Client: What surface of the target does this minibinder cover?

Consultant: The target is EpsP, a probable low molecular weight protein-tyrosine-phosphatase from bacteria. The 63-residue helical binder lies across several of its loops and adjoining helices, a surface mixing hydrophobic side chains, exposed backbone and charged groups. All structures and binding effects here are predictions, and none is an experimental measurement.

Client: The target sequence is: MIKTILVVCIGNICRSPMAQALLRQALPGVSVISAGIGALSGYPADPSAVEVMAQHGIDISEHRAQQLTGSLVNRADLILVMGGAQKREIQARHPSKTGSVFRLGEMEQFDIDDPYRKQMMAFEDALAMIQRGVDAWVPRIRALG

The starting binder is: QPLTEEEKAMWDYLEAHPAFHQRANIEFDDWFYGTHTDLTNEDTMDAFVAFLRRKYREDLAAQ

Modelled complex:
Amino acid sequence: MIKTILVVCIGNICRSPMAQALLRQALPGVSVISAGIGALSGYPADPSAVEVMAQHGIDISEHRAQQLTGSLVNRADLILVMGGAQKREIQARHPSKTGSVFRLGEMEQFDIDDPYRKQMMAFEDALAMIQRGVDAWVPRIRALG
Amino acid sequence: QPLTEEEKAMWDYLEAHPAFHQRANIEFDDWFYGTHTDLTNEDTMDAFVAFLRRKYREDLAAQ
Repeated sequence: MIKTILVVCIGNICRSPMAQALLRQALPGVSVISAGIGALSGYPADPSAVEVMAQHGIDISEHRAQQLTGSLVNRADLILVMGGAQKREIQARHPSKTGSVFRLGEMEQFDIDDPYRKQMMAFEDALAMIQRGVDAWVPRIRALG
Repeated sequence: QPLTEEEKAMWDYLEAHPAFHQRANIEFDDWFYGTHTDLTNEDTMDAFVAFLRRKYREDLAAQ
């Protein structure tokens, strides 16, 4: 049973807040938290992430970034990351969790590019790839419940 | 791929010193994204770990 999902990107202001919101919407019985490997702790989601999500009917304006810690990692049953580099870093730091760390795009073998400091199109592209990853994971997570 | 002994010590130190960690993250964000764009997730992660290692060494030396 998956009770807690941890979604990780570097800053916890662009990709992981969007992924967190989509997972929460699809999995109301699951605790979905997010964090950053190098978080800008206390910062809100990037204004472009807030805007692109609002265009899709989802409000992430309340999000505040937090730093990834061993405590958060230990709480998670499933850890979803944006790319192979982040996967390897977390697995190296937390070897007992190696079997719980996957890319959001793992099932279709893609990484999600960082839209930070780019144009709105990059945020739209990132959201589309995040949604694709979420769509692949949700039925698997439900099947384990 | 296990961490080096220094990398393990660095991450333990950062977790024990959250204000220092936060300051380093903000400093990396200002420096890296002010001078680099369109880098891969691999390039960004490598640059970030290297930056943190440098800041860690500097902080130890100042004590």

Each mutant is compared with the incumbent, the best design so far. What does the binder mutation Tyr33Val do?

Consultant: Predicted affinity is far lower. Tyr33, on helix 2, hydrogen-bonds to the target's Asp114 and rests against its Tyr116 and Arg117. The mutant cannot be placed reliably on the target, plausibly because valine has neither the ring to cover that loop nor the hydroxyl to reach the aspartate.

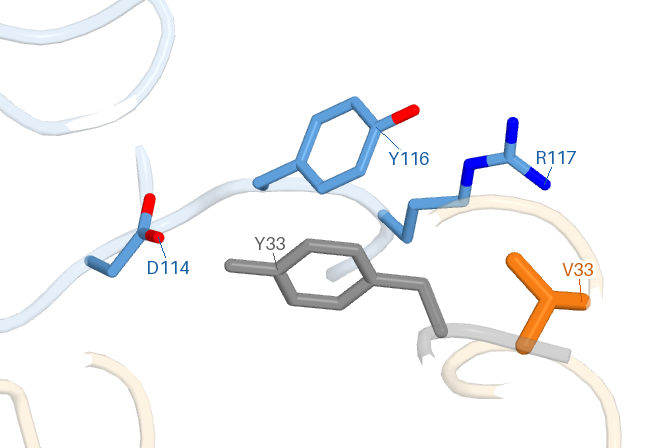
Tyr33Val is shown with the old side chain gray, the new one orange, and target residues Asp114, Tyr116 and Arg117 blue. In every panel, a dashed line is a polar contact in that particular model; some don't hold up in repeat predictions, and the text doesn't count them.

Client: What about Trp11Phe with Tyr33Ala?

Consultant: The pair is predicted to impair binding severely. Trp11, on helix 1, hydrogen-bonds to target Glu89 and lies against target Arg93. Phenylalanine lacks its ring NH donor, while alanine removes the tyrosine ring at 33. No dependable pose emerges, and the cost of Trp11Phe itself cannot be separated out.

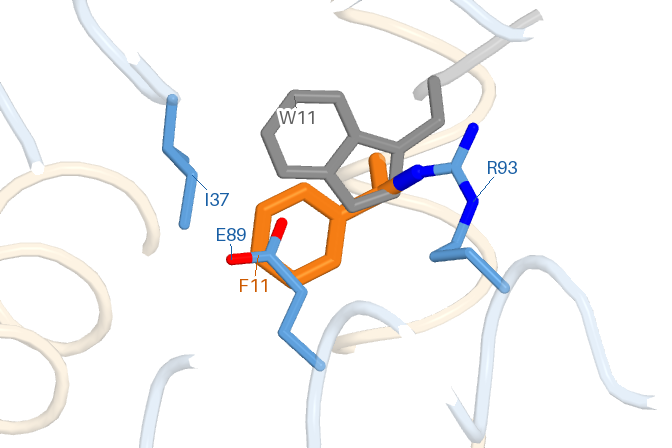
Trp11Phe is shown with target residues Ile37, Glu89 and Arg93.

Client: How does Phe48Leu fare?

Consultant: Predicted affinity is higher, and this mutant becomes the incumbent. On helix 3, leucine meets target Ile37 and Gly38 just as phenylalanine does. A smaller, flexible hydrophobe may fit that loop more comfortably. The contacts alone don't explain the gain, since binder Gln22 loses a hydrogen bond to target Ser41 and binder Thr44 loses touch with target Ile10.

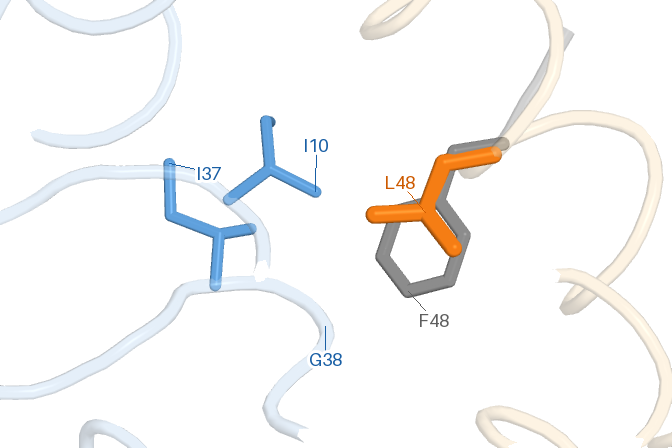
Phe48Leu appears beside target Ile10, Ile37 and Gly38.

Client: And Arg53Lys?

Consultant: It is level by the score, so the incumbent stays. Neither side chain at this helix 3 position makes lasting contact with the target, and the positive charge is preserved.

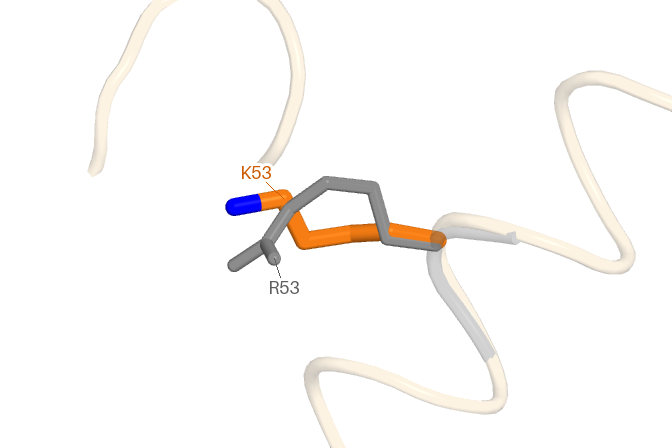
Arg53Lys is shown with no target residue near enough to draw.

Client: What happens with His21Gln?

Consultant: Predicted affinity is essentially unchanged, and His21 is retained. Both residues lean from helix 2 onto target Gln67, which suggests that this contact doesn't require the imidazole ring.

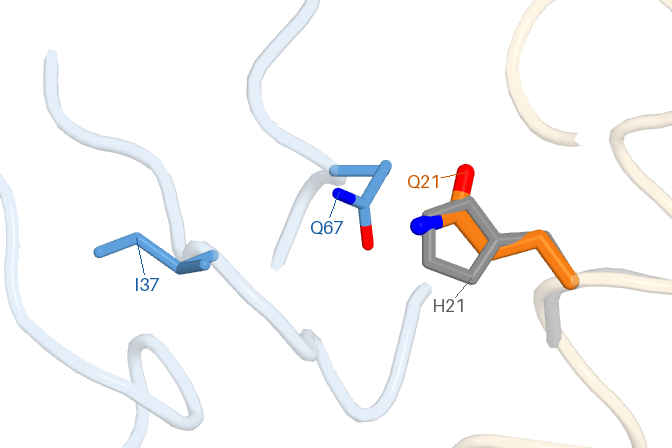
His21Gln is drawn with target Ile37 and Gln67.

Client: And Asp29Leu together with Glu42Asp?

Consultant: That combination is expected to hurt. Asp29, on helix 2, touches target Leu40 and Tyr116, hydrogen-bonds to that tyrosine and forms a salt bridge with target Arg117. Leucine keeps only the Leu40 contact, although binder Ile26 now reaches target Leu40 and Tyr43, and binder Asp30 takes over the salt bridge.

On helix 3, Asp42 preserves the glutamate's contact with target Ala85 and salt bridge to target Arg88. It adds a hydrogen bond to the Ala85 backbone but sits near the target's Asp111. Losing Tyr116 or bringing like charges together could each be responsible.

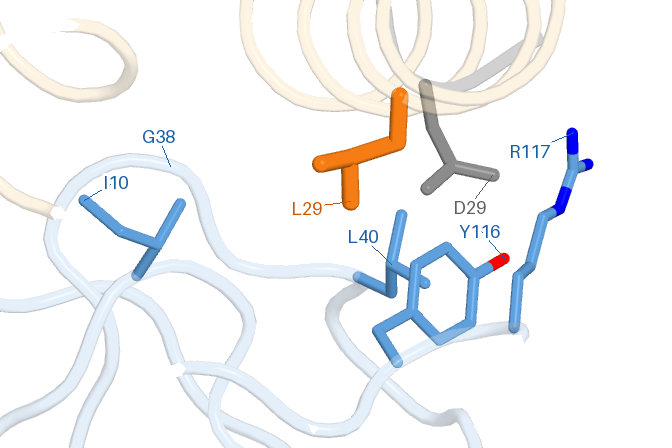
Asp29Leu is shown near target Leu40, Tyr116 and Arg117.

Client: What if Glu42Asp is paired with His21Gln?

Consultant: The score is about even, and neither is kept. Gln21 still meets target Gln67. Asp42 holds target Ala85 and Arg88 and again bonds to the backbone, this time without approaching target Asp111, while binder Met45 gains contact with target Gln86. The shorter acid seems tolerable, which casts suspicion on Leu29 in the previous mutant.

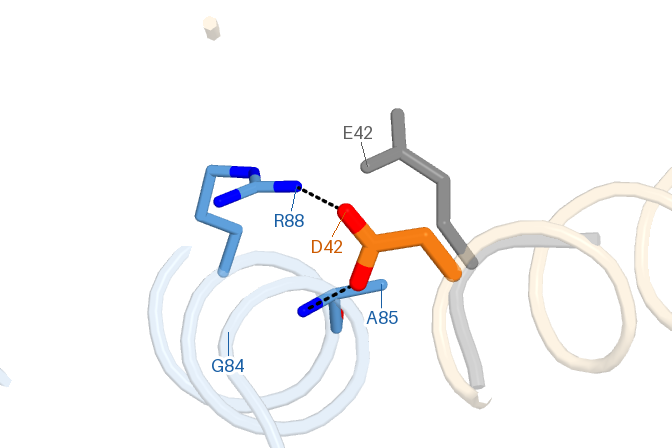
Glu42Asp appears with target Gly84, Ala85 and Arg88.

Client: What does Asn25Leu do?

Consultant: It is predicted to impair binding. From helix 2, Asn25 fits against target Gly38 and Ala39 and hydrogen-bonds to the Ala39 backbone and to target Gln67. Leucine is similar in size but cannot make those bonds, and retains only Gly38. Binder Tyr33 also loses its bond to target Asp114. New contacts from binder Gln22 and Ile26 to target Leu40 apparently don't compensate.

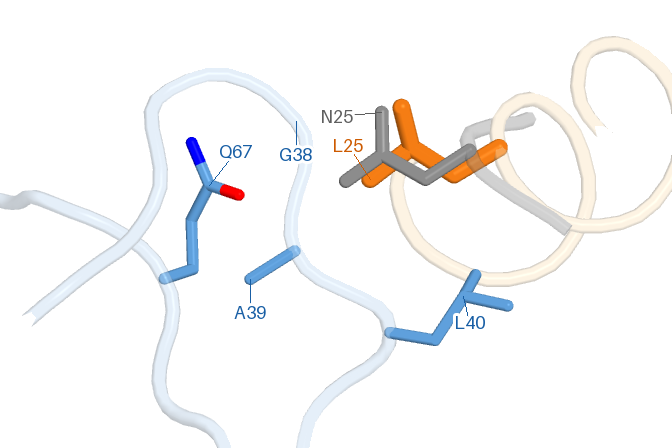
Asn25Leu is shown among target Gly38, Ala39, Leu40 and Gln67.

Client: How about Asn41His?

Consultant: Predicted affinity is lower. Asn41, on helix 3, hydrogen-bonds to target Arg15 and the backbone of target Ile112. Histidine merely grazes the target's Ile10, Arg15, Met82, Gly83 and Gln86. Although polar, its ring probably cannot put a donor and an acceptor where the amide does.

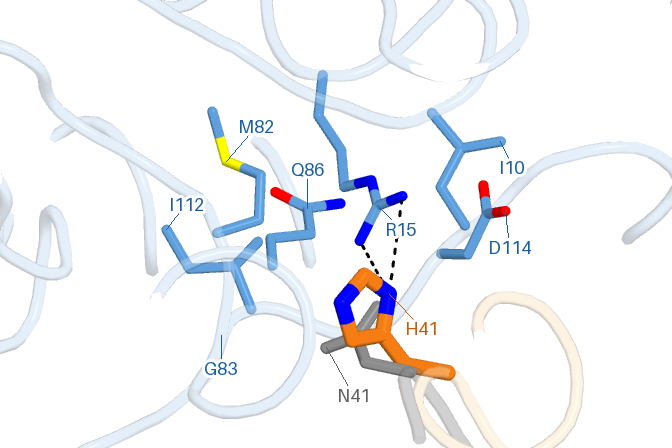
Asn41His is drawn with target residues including Arg15, Met82, Gln86 and Ile112.

Client: And Met45Phe?

Consultant: It is far inferior by the score. Both side chains reach from helix 3 to target Ile37, Ala85 and Glu89. Binder Trp11 gains packing against target Glu89, binder Asn41 gains contacts with target Asp113 and the Asp114 backbone, and binder Gln22 stops resting on target Ser41. These changes don't explain so large a drop. Perhaps a rigid ring fits poorly where methionine can bend.

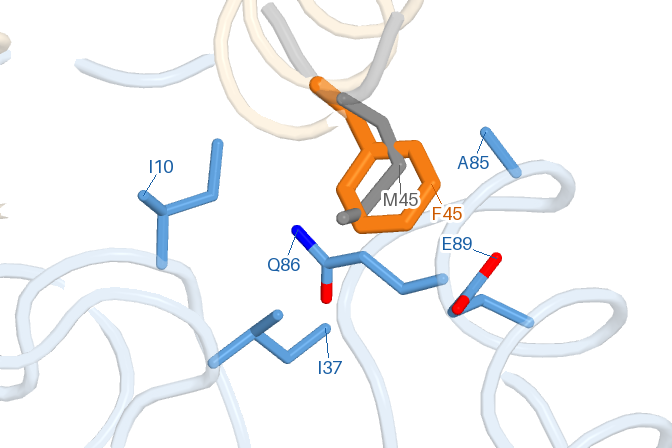
Met45Phe appears among target Ile10, Ile37, Ala85, Gln86 and Glu89.

Client: What is the prediction for Asn41Thr?

Consultant: It is expected to hurt. The hydrogen bonds to target Arg15 and Ile112 disappear, and threonine only brushes the target's Arg15, Asp113 and Asp114. Binder Met45 picks up target Gln86, but the short, branched threonine seems unable to bridge the asparagine's partners.

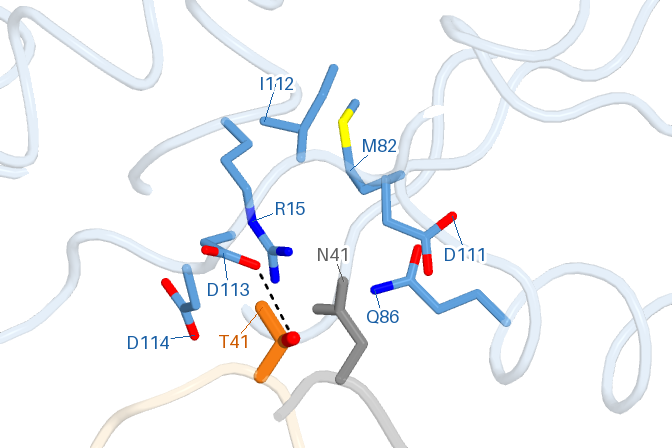
Asn41Thr is shown near target Arg15, Ile112, Asp113 and Asp114.

Client: What about Val49Arg?

Consultant: Predicted affinity is about the same, so Val49 stays. This helix 3 valine hardly reaches target Glu89, whereas arginine forms a salt bridge with it. The attraction may only repay the cost of shedding water and ordering a long side chain.

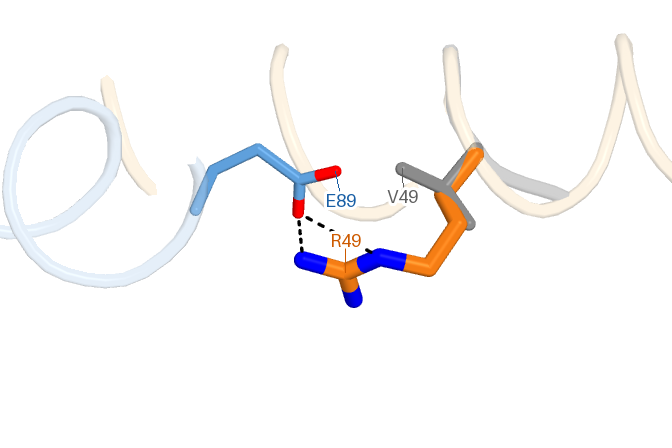
Val49Arg is drawn beside target Glu89.

Client: And Asp29Thr with Leu39Pro?

Consultant: The pair is predicted to improve binding, and both join Leu48 in the incumbent. Thr29 gives up the aspartate's hydrogen bond and salt bridge but stays against target Leu40 and Tyr116, whereas Leu29 loses the tyrosine. Binder Ile26 gains target Leu40 and Tyr43, binder Asp30 pairs with target Arg117, and binder Gln22 loses its packing against target Ser41. Those gains also occur in the Leu29 mutant, so they cannot be the whole explanation.

Loop position 39 makes no persistent target contact as either residue, though proline might stiffen the link between helices. Neither mutation can be credited alone.

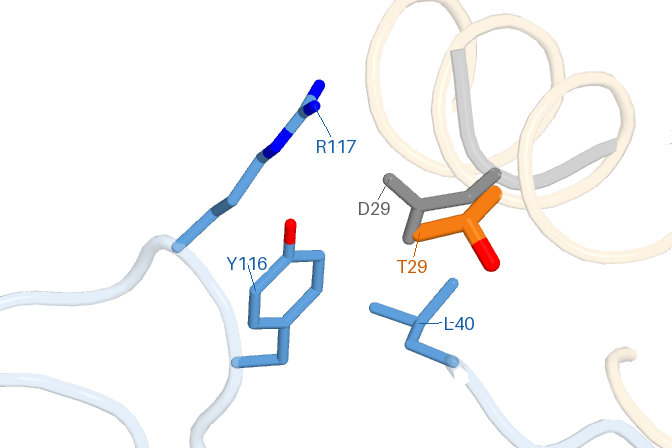
Asp29Thr appears with target Leu40, Tyr116 and Arg117.

Client: How does Met45Val with Leu48Phe compare?

Consultant: It is inferior by the score. Val45 keeps target Ala85 and Glu89 but loses the methionine's reach to target Ile37 and Gln86. Restored Phe48 meets target Ile37 and Gly38 but misses target Ile10, which Leu48 touches in this incumbent. Binder Trp11 also loses its bond to Glu89, and binder Glu15 and Asn25 lose packing against target Thr69 and Ala39, respectively. The reversal at 48 probably contributes, leaving valine's share uncertain.

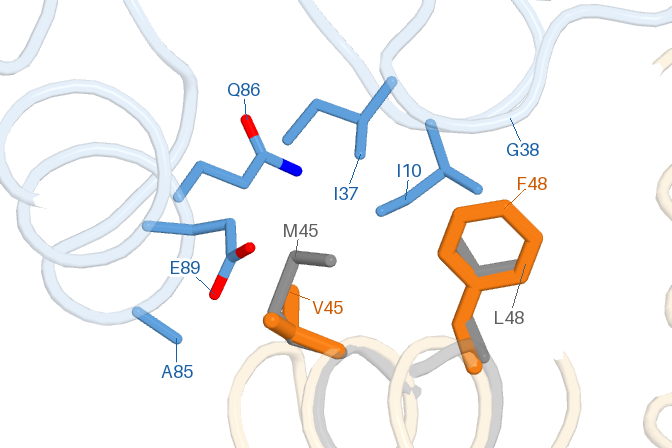
Met45Val and Leu48Phe are shown with target Ile10, Ile37, Gly38, Ala85, Gln86 and Glu89.

Client: What do Glu15Arg and Glu42Val do together?

Consultant: Predicted affinity is much lower. Glu15, on helix 1, lies against target Thr69 and hydrogen-bonds to the backbone of target Gly70, while Glu42 engages target Ala85 and Arg88. Neither replacement holds a contact. Binder Met45 gains target Ile10, but binder Asn25 loses packing against target Ala39, binder Asp30 its salt bridge to target Arg117, and binder Asn41 its bond to target Ile112. Removing either acid could contribute.

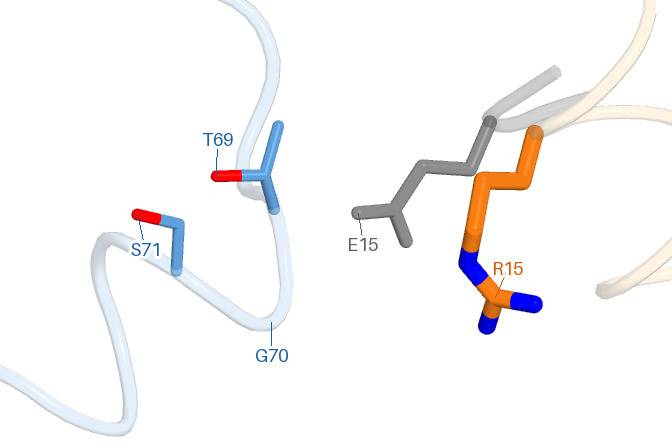
Glu15Arg is drawn near target Thr69, Gly70 and Ser71.

Client: And Glu42Asp by itself?

Consultant: It is expected to make little difference, and Glu42 remains. Aspartate preserves the contact with target Ala85 and the salt bridge to target Arg88, and binder Gln22 settles back against target Ser41. Either length of acid appears to serve.

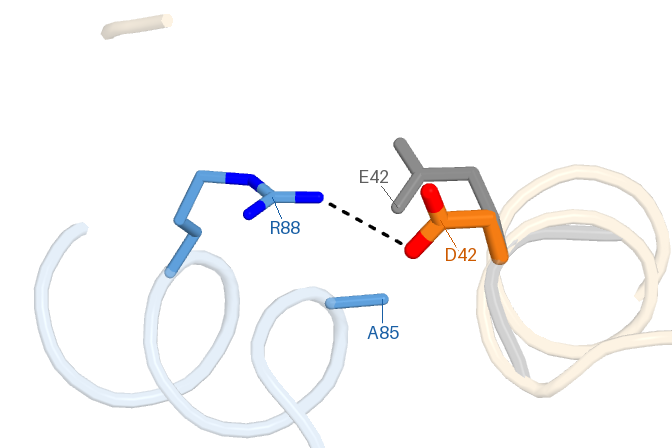
Glu42Asp is shown beside target Ala85 and Arg88.

Client: What happens with Asn41Leu?

Consultant: It is predicted to impair binding greatly. Leucine touches target Asp111 but forfeits the hydrogen bonds to target Arg15 and Ile112, while binder Gln22 regains packing against target Ser41. A nonpolar group among these charged residues is probably a poorer match than even histidine or threonine.

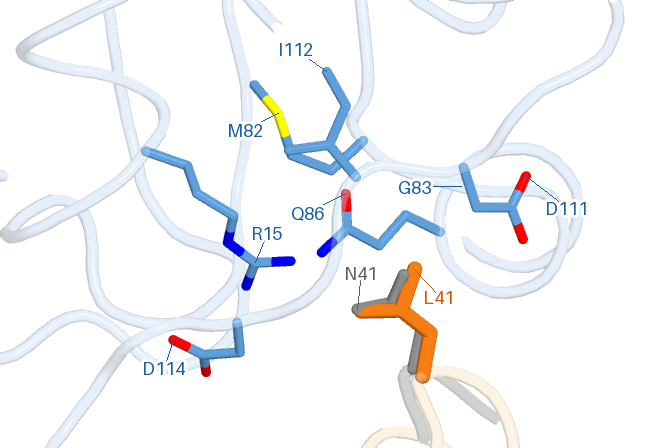
Asn41Leu appears with target residues including Arg15, Asp111, Ile112 and Asp114.

Client: How about Glu15Leu?

Consultant: It is expected to hurt badly. The contacts with target Thr69 and Gly70 vanish, leucine finds no stable partner, and the binder shifts on the target. Binder Trp11, Ile26 and Asp30 lose interactions with target Glu89, Leu40 and Arg117, respectively. A carboxylate accepting a backbone hydrogen bond may help set the whole orientation, a job that neither leucine nor arginine can do.

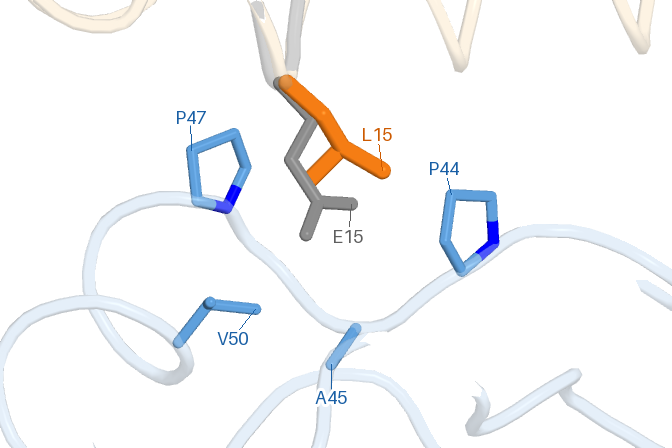
Glu15Leu is shown with the old binder laid onto the new pose, near target Pro44, Ala45, Pro47 and Val50.

Client: Which design is best overall?

Consultant: The incumbent carrying Phe48Leu, Asp29Thr and Leu39Pro. Its predicted affinity is far higher than the starting binder's, and its interface is modelled with confidence.

Its sequence is: QPLTEEEKAMWDYLEAHPAFHQRANIEFTDWFYGTHTDPTNEDTMDALVAFLRRKYREDLAAQ

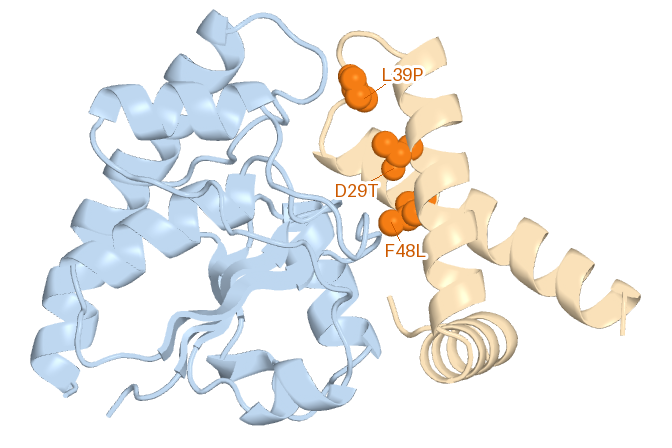
The whole final complex has the target pale blue and the binder pale orange, with side chains that differ from the start as orange spheres.

Client: So what does this target want from a binder?

Consultant: The predictions favor precisely placed polar groups. On the binder, that means glutamate at 15 for the target's Gly70 backbone, asparagine at 25 for its Ala39 and Gln67, and asparagine at 41 for its Arg15 and Ile112. Tyrosine at 33 supplies both a hydroxyl for target Asp114 and a ring for target Tyr116 and Arg117.

Around target Ile37, they favor flexible, nonaromatic hydrophobes: methionine at binder position 45 and leucine at 48. Threonine at 29, against target Leu40 and Tyr116, is favored in combination with proline at 39. Either acid at 42 can pair with target Arg88, and binder positions 21, 49 and 53 tolerate the replacements examined.

They argue against leucine in place of the hydrogen-bonding residues at 15, 25 and 41, histidine or threonine at 41, small side chains at 33, and phenylalanine at 45 or 48. An extra salt bridge alone need not raise predicted affinity.